Q: The target is pre-mRNA-splicing factor PRP46 from Agaricomycetes incertae sedis.

Target sequence: MRTKAQIHVLAGHTGTVADVKCQESDPQVITGSMDSTVRLWDLAAGKTMTTLTHHKKSVRALAVHPTEFSFASGSAGGNNIKKWKCPEGMFVHNFSGHDAIVNTLSVNAEGVLFSGGDNGTISLWDYKTGLPFQNMEDIPQPGSLDAEAGVFCSTFDQTGTRLITGGADKTIKIYAEQTQ

Starting minibinder sequence: GVEELARSLRARFRVEGLAPYLRDRNFANKLVNVMYAVVYKSGRREGLSPEEAREAVRRFMERYHRDLERFGYARYLPRERAERLAEEVLRRYS

Here is the predicted structure of the unmutated complex.
Amino acid sequence: MRTKAQIHVLAGHTGTVADVKCQESDPQVITGSMDSTVRLWDLAAGKTMTTLTHHKKSVRALAVHPTEFSFASGSAGGNNIKKWKCPEGMFVHNFSGHDAIVNTLSVNAEGVLFSGGDNGTISLWDYKTGLPFQNMEDIPQPGSLDAEAGVFCSTFDQTGTRLITGGADKTIKIYAEQTQ
Amino acid sequence: GVEELARSLRARFRVEGLAPYLRDRNFANKLVNVMYAVVYKSGRREGLSPEEAREAVRRFMERYHRDLERFGYARYLPRERAERLAEEVLRRYS
């Protein structure tokens, strides 16, 4: 019986949806949009539970914490990365200091948040406190054009000890936690 | 074009160079998910339409899985799973 066309239409954003995250608990769907909002959806009803309008620029990145009932959203400008508590979307704190358009966020169970910028800059954060503990640049492929500097996407591996990033320079980089 | 992009990124993400990571089923899933996203976003940046960029992901998945089979890594990422991961990525960009 099941067809590929059995869907709800989650309408409400007035700009392109740039990121979607799903989870088992409420809200089951979280979206970030070029309209500068984050929406938390009641999937069963097909309706928006909450619209978060705190970001001033397009929301390109979301990260759902694997065990804590929370998520982070990334945008641009001042206070461009924000943490929210599920299910209501209560604001928790900012992750301040990554002065870039944030293309990608990833968070592991240990509470490390990674942010990747459109300009190729990277920050690592303590997810609970919102304090950065490392900043660096993603080194583009030698001979790459300036337009190829950005970090497109990221994910932690299942152990949370390795991070995979994909860049505009068409490379994949694998970062590992230093054990020393 | 679609074919050029898929072929180019297949050449960039050579299976033999990623062998240690492709032997771990869970890591391989994460790794190809990132590869598919790079294919899509690179295509869009190069001027492909959303539909063309989605087709590039499908072509890349097919070619890359053939390489996985050739080098003996398909048991860590079966074809059905590679197809599901590609569809998951494509849903994010539809």

A: All structures and binding effects discussed here are computed predictions, not laboratory measurements.

Q: Is mutating the binder's phenylalanine 27 to alanine and lysine 41 to glutamine a predicted gain, a loss or neutral?

A: A large predicted loss, with no reliable bound structure. In the starting design, loop residue Phe27 rests against target Asp157, Arg162, Ile164 and Ile174, while Lys41 in helix 2 packs against target Phe152 and hydrogen-bonds to its backbone. Shortening both probably weakens two anchors at once.

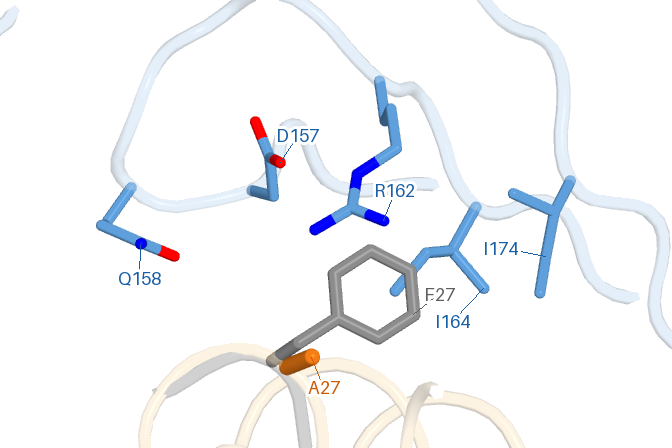
Phenylalanine 27 to alanine, overlaid on the earlier pose near Arg162, Ile164 and Ile174, with the old side chain gray, the new one orange and target residues blue. Only one of the repeated predictions is pictured each time, with dashes for its possible hydrogen bonds; the text counts only contacts that most of the models share.

Q: How does predicted affinity change with asparagine 26 to glutamine, leucine 31 to methionine and methionine 35 to asparagine?

A: It falls sharply, and the model cannot place the binder confidently. Loop residue Asn26 normally touches target Gln158. In helix 2, Leu31 and Met35 cover target Ile172, with Leu31 also reaching Ile164. Disturbing that hydrophobic cover may be the cost.

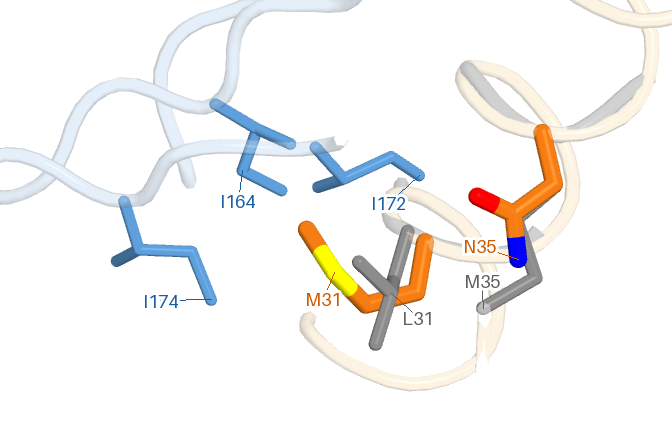
Leucine 31 to methionine and methionine 35 to asparagine, overlaid on the earlier pose near Ile164 and Ile172.

Q: Where does phenylalanine 27 to tryptophan with valine 34 to leucine land relative to the incumbent, the best design so far?

A: Far below it in predicted binding, with no dependable pose. Val34 in helix 2 contacts target Ile164 and Ile172, sharing Ile164 with Phe27. Both replacements are larger, so they may crowd this patch.

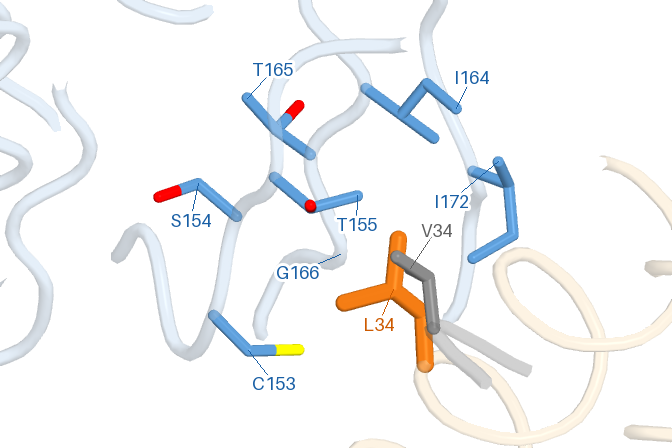
Valine 34 to leucine near target Ile164 and Ile172.

Q: Gain, loss or neutral for leucine 9 to aspartate, asparagine 26 to glycine and methionine 35 to glutamate?

A: Predicted to be neutral, so the incumbent stays. The pose shifts. Position 9, in the binder's strand, leaves target Lys170 and grazes Gln141, Gly26 only brushes Gln158, and Glu35 still meets Ile172. New backbone hydrogen bonds from the binder's N-terminus to target Gln134 and Gln178 may offset the lost contacts.

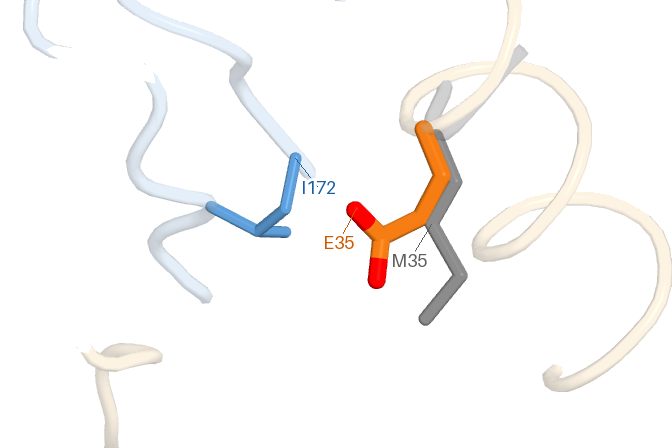
Methionine 35 to glutamate beside target Ile172.

Q: What do phenylalanine 13 to isoleucine and methionine 35 to histidine do to predicted affinity?

A: It drops steeply, and no convincing complex forms. Phe13, in the loop after the strand, lies across target Lys170, Thr171 and Ile172. Isoleucine may not replace that broad ring, though histidine also changes the cover on Ile172.

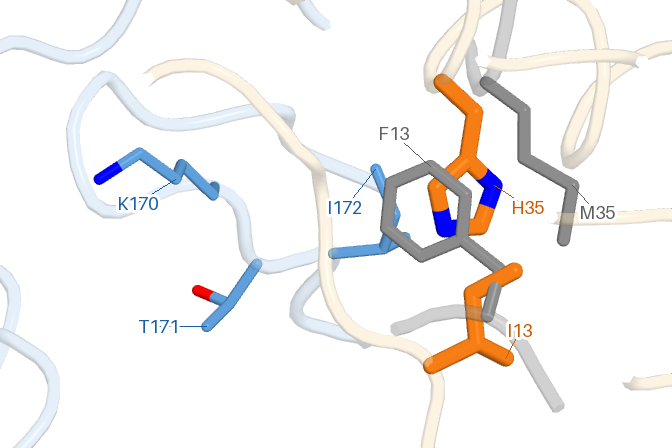
Phenylalanine 13 to isoleucine and methionine 35 to histidine near target Lys170, Thr171 and Ile172.

Q: Where does glutamate 4 to arginine with alanine 11 to isoleucine rank?

A: Far above the incumbent in predicted binding, and it takes over. Neither original residue has a lasting target contact. In a shifted pose, Arg4, just before the strand, packs against target Gln134 and Gln178 and forms a backbone hydrogen bond with the latter. Ile11 pairs its backbone with target Ile172 and packs against Ile174, while binder Leu5 reaches target Leu124 and Leu163. The binder's strand now runs along the target's, an arrangement that isoleucine's preference for strands may encourage.

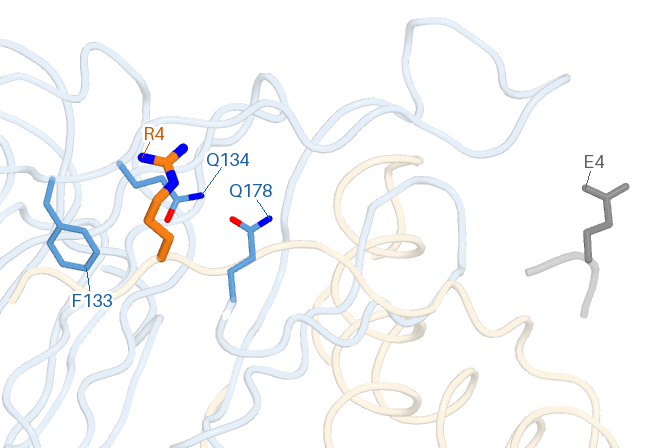
Glutamate 4 to arginine near Phe133, Gln134 and Gln178, with the old binder overlaid on the new pose.

Q: How would you label phenylalanine 13 to glycine with arginine 45 to lysine?

A: A large predicted loss. Gly13 gives up the ring's contacts with target residues 170 to 172. In helix 2, Lys45 keeps target Phe152 but loses arginine's salt bridge to Asp118 and its hydrogen bond to the Ala149 backbone. The strand pairing also slips by two residues, perhaps because Phe13 no longer pins it.

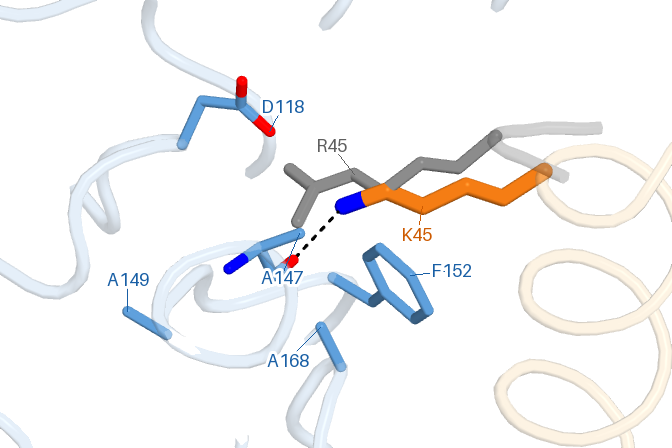
Arginine 45 to lysine near target Asp118, Ala147, Ala149 and Phe152.

Q: How does predicted affinity respond to leucine 9 to isoleucine and lysine 30 to glutamate?

A: It falls a long way. Ile9 keeps its backbone bond to target Ile174 but loses the packing. Lys30, in helix 2, lies along target Thr155, Phe156 and Asp157 and hydrogen-bonds to the Phe156 backbone, whereas Glu30 retains only Thr155. A negative charge near Asp157 is plausibly unwelcome.

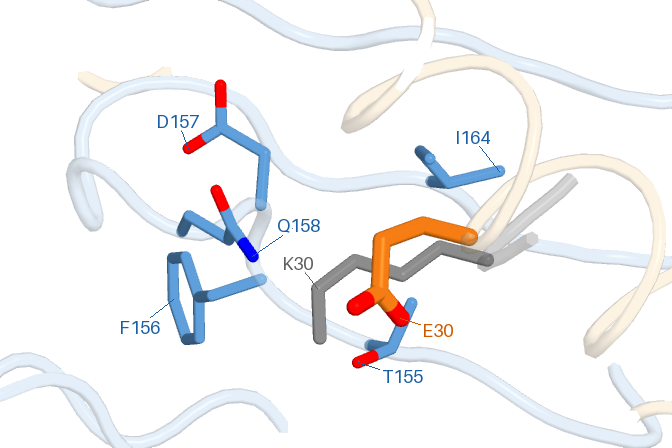
Lysine 30 to glutamate near target Thr155, Phe156 and Asp157.

Q: Where do arginine 10 to asparagine, asparagine 26 to histidine and leucine 31 to isoleucine leave the design?

A: Below the incumbent in predicted binding. In the strand, Asn10 removes a like-charge pairing with target Lys173 and hydrogen-bonds to Gln141, but loses arginine's bond to the Ile139 backbone. His26 keeps the Gln158 contacts. Ile31 holds Ile164 but lets go of Ile172, so the losses at 10 or 31 are the likelier causes.

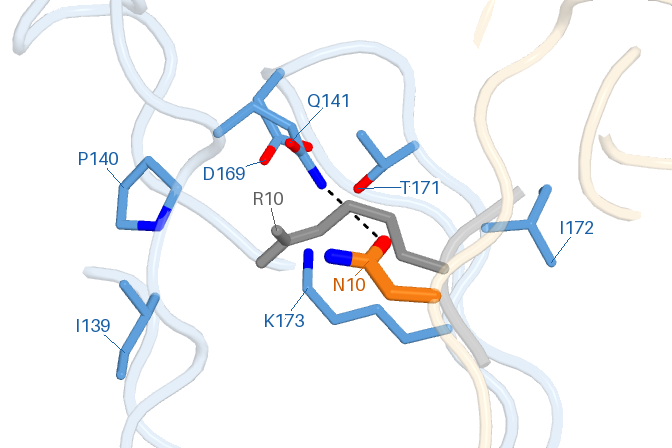
Arginine 10 to asparagine near target Ile139, Gln141 and Lys173.

Q: Is alanine 6 to glutamate with leucine 9 to alanine a gain, a loss or neutral?

A: A predicted gain, and the new incumbent. Both strand positions keep their backbone bonds, to target Ala176 and Ile174 respectively, and Glu6 adds a hydrogen bond to Gln178. Binder Tyr21, in helix 1, and Leu31 now reach Ile174, perhaps because the smaller Ala9 leaves room.

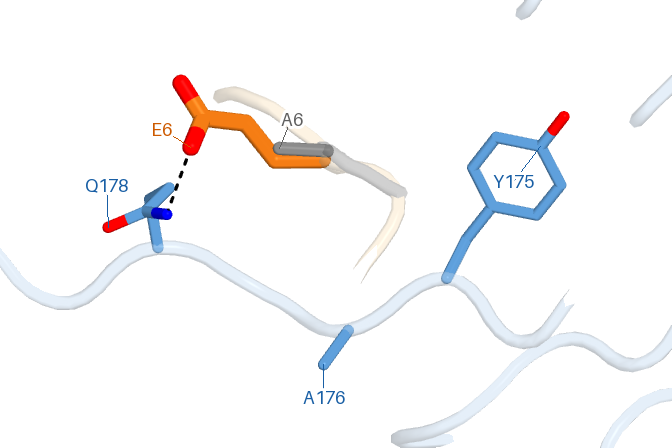
Alanine 6 to glutamate near target Tyr175, Ala176 and Gln178.

Q: Describe the change in predicted affinity from arginine 7 to glutamate, phenylalanine 27 to leucine and arginine 92 to glutamine.

A: It rises, and all three mutations carry forward. Glu7, in the strand, still packs against target Lys173 and Tyr175, now with a charge complementary to the lysine. Leu27 loses Asp157 but keeps Arg162, Ile164 and Ile174. In helix 4, Gln92 removes a positive charge near target Lys4 and Lys21 and makes a backbone bond with Val20. Better charge matching may explain the gain, though no mutation is isolated.

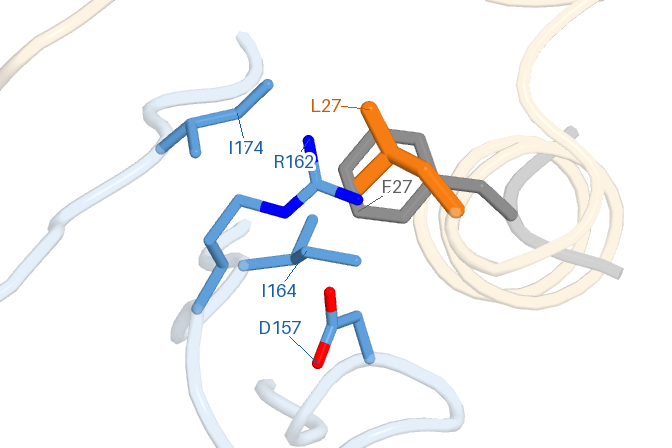
Phenylalanine 27 to leucine near target Arg162, Ile164 and Ile174.

Q: Where does arginine 4 to glutamate with isoleucine 11 to alanine land?

A: Far below the incumbent in predicted binding. Restoring these starting residues removes steady contact at both positions, including the backbone bonds to target Gln178 and Ile172. The pose shifts and binder Leu5 leaves target Leu124, supporting the idea that this pair of positions holds the strand in place.

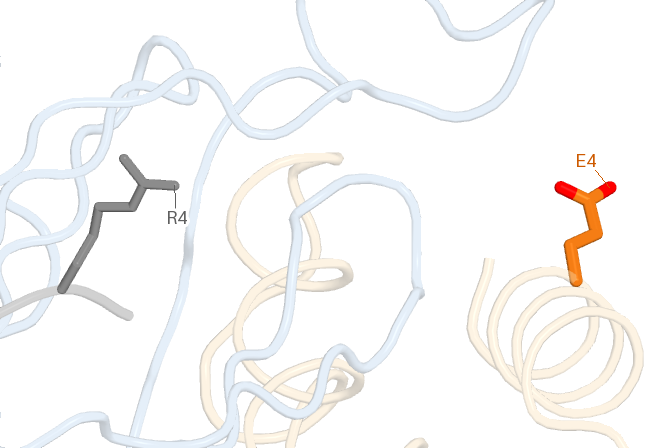
Arginine 4 to glutamate, with the old binder overlaid on the new pose and no target residue near enough to draw.

Q: Gain, loss or neutral for leucine 5 to asparagine, glutamate 7 to aspartate and valine 38 to alanine?

A: A large predicted loss, with no trustworthy pose. The incumbent's Leu5 nestles among target Leu124, Leu163, Tyr175, Ala176 and Glu177, a largely hydrophobic site ill suited to asparagine. Aspartate shortens the reach toward target Lys173, and alanine trims a helix 2 side chain that meets Gly166 and Lys170. Any of these could contribute.

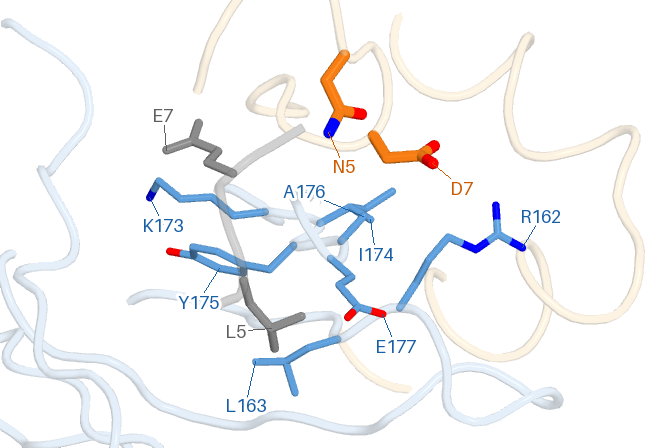
Leucine 5 to asparagine and glutamate 7 to aspartate, overlaid on the earlier pose near Leu163, Lys173 and Tyr175.

Q: What happens to predicted affinity with arginine 45 to tyrosine and glutamate 46 to valine?

A: It falls heavily, and the binder's placement becomes uncertain. Tyrosine cannot reproduce the Arg45 salt bridge to target Asp118. Glu46 only grazes target Lys170, but valine removes its complementary charge and is less suited to helix 2.

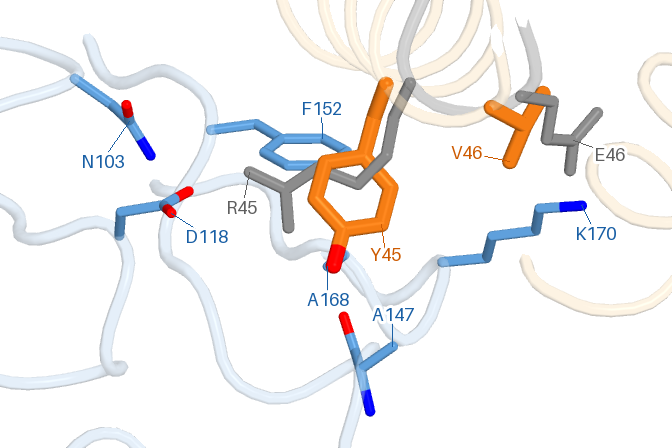
Arginine 45 to tyrosine and glutamate 46 to valine, overlaid on the earlier pose near Asp118, Phe152 and Lys170.

Q: Where do glycine 1 to asparagine, arginine 4 to leucine and arginine 91 to asparagine place the design?

A: On par in predicted binding, so the incumbent remains. Position 1 loses a faint contact with target Glu177, and position 91, in helix 4, trades a faint one with Val20 for packing against Lys4. Leu4 keeps the Gln178 backbone bond and packs against Phe133, Gln134 and Gln178, suggesting that a positive charge is unnecessary here.

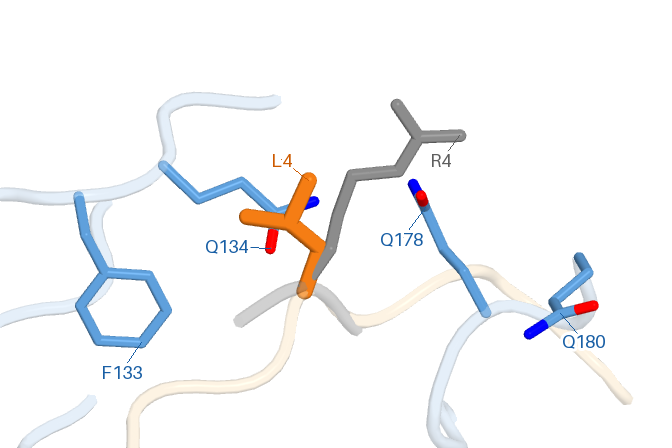
Arginine 4 to leucine near target Phe133, Gln134 and Gln178.

Q: How would you label glutamate 3 to arginine, isoleucine 11 to valine and phenylalanine 13 to histidine?

A: A predicted loss. Arg3, in the N-terminal loop, turns glancing contacts into a salt bridge with target Asp126 and packing against Phe133. However, Val11 keeps only its backbone bond, losing the packing against Ile172 and Ile174, and His13 touches only Ile172. The reduced hydrophobic cover seems to outweigh the new bridge.

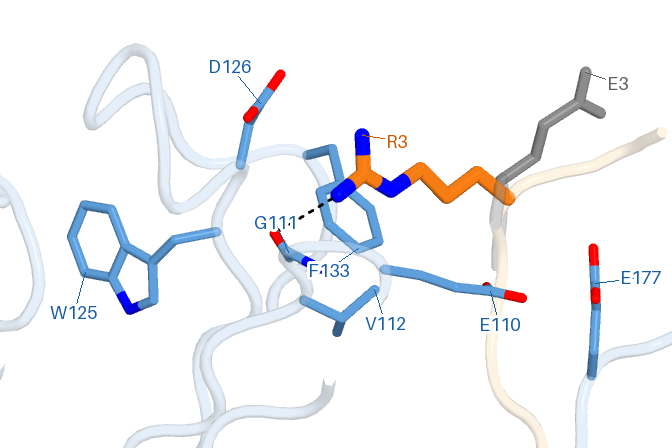
Glutamate 3 to arginine near target Asp126, Phe133 and Glu177.

Q: How does predicted affinity move with glutamate 3 to arginine, alanine 9 to aspartate and lysine 30 to alanine?

A: It holds steady, and the incumbent stays. This time Arg3 only skims the target. Asp9 preserves the backbone bond and packing with target Ile174, and Ala30 exchanges Thr155 and Asp157 for Ile164. Lysine therefore seems dispensable at 30, even though the variant with glutamate there fares poorly.

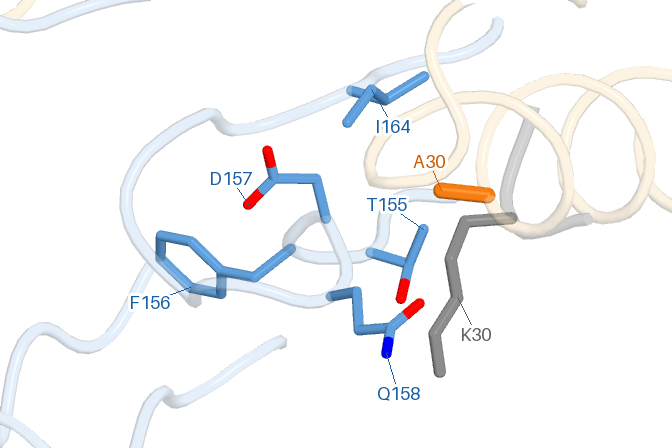
Lysine 30 to alanine near target Thr155, Asp157 and Ile164.

Q: Where does the variant with arginine 4 to histidine, glutamate 7 to alanine and alanine 9 to valine land?

A: Far below the incumbent in predicted binding. His4 adds a hydrogen bond to target Gln134, Val9 keeps its Ile174 contacts, and Ala7 retains Tyr175 but loses Lys173, as does binder Arg10. Losing the charge partner for Lys173 may matter, but the contacts do not explain so large a drop.

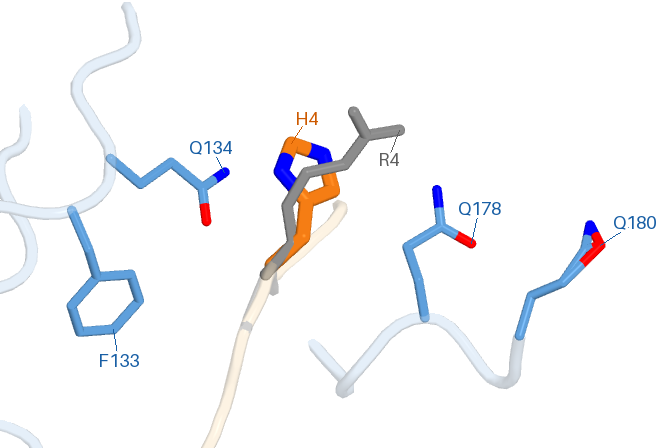
Arginine 4 to histidine near target Phe133, Gln134 and Gln178.

Q: Which design is best overall?

A: The one carrying Arg4, Glu6, Glu7, Ala9, Ile11, Leu27 and Gln92. It has a confidently modelled interface and far better predicted binding than the start.

Final sequence: GVERLEESARIRFRVEGLAPYLRDRNLANKLVNVMYAVVYKSGRREGLSPEEAREAVRRFMERYHRDLERFGYARYLPRERAERLAEEVLRQYS

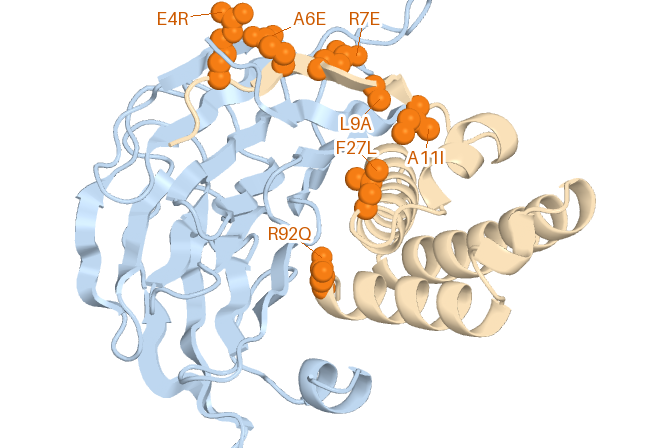
The final complex, with the target pale blue, the binder pale orange and side chains that differ from the start as orange spheres.

Q: What does this target want from a binder?

A: The predictions favor a strand paired with target Ile172, Ile174 and Ala176, continuing to Gln178. On the binder, they favor arginine or leucine at 4, leucine at 5 against target Leu124 and Leu163, glutamates at 6 and 7 beside Gln178 and Lys173, a small residue at 9, isoleucine at 11 and phenylalanine at 13.

Beyond the strand, they favor moderately sized hydrophobic residues at 27, 31 and 34 over target Ile164, Ile172 and Ile174. Binder Lys41 and Arg45 hold target Phe152, with Arg45 also bridging to Asp118, and a neutral residue at 92 suits the nearby target lysines.

The predictions disfavor shrinking 11 or 13, a polar residue at 5, valine or isoleucine at 9, glutamate at 30, extra bulk at 27 and 34, and replacing Arg45. Because every variant combines mutations, these preferences for individual positions remain inferences.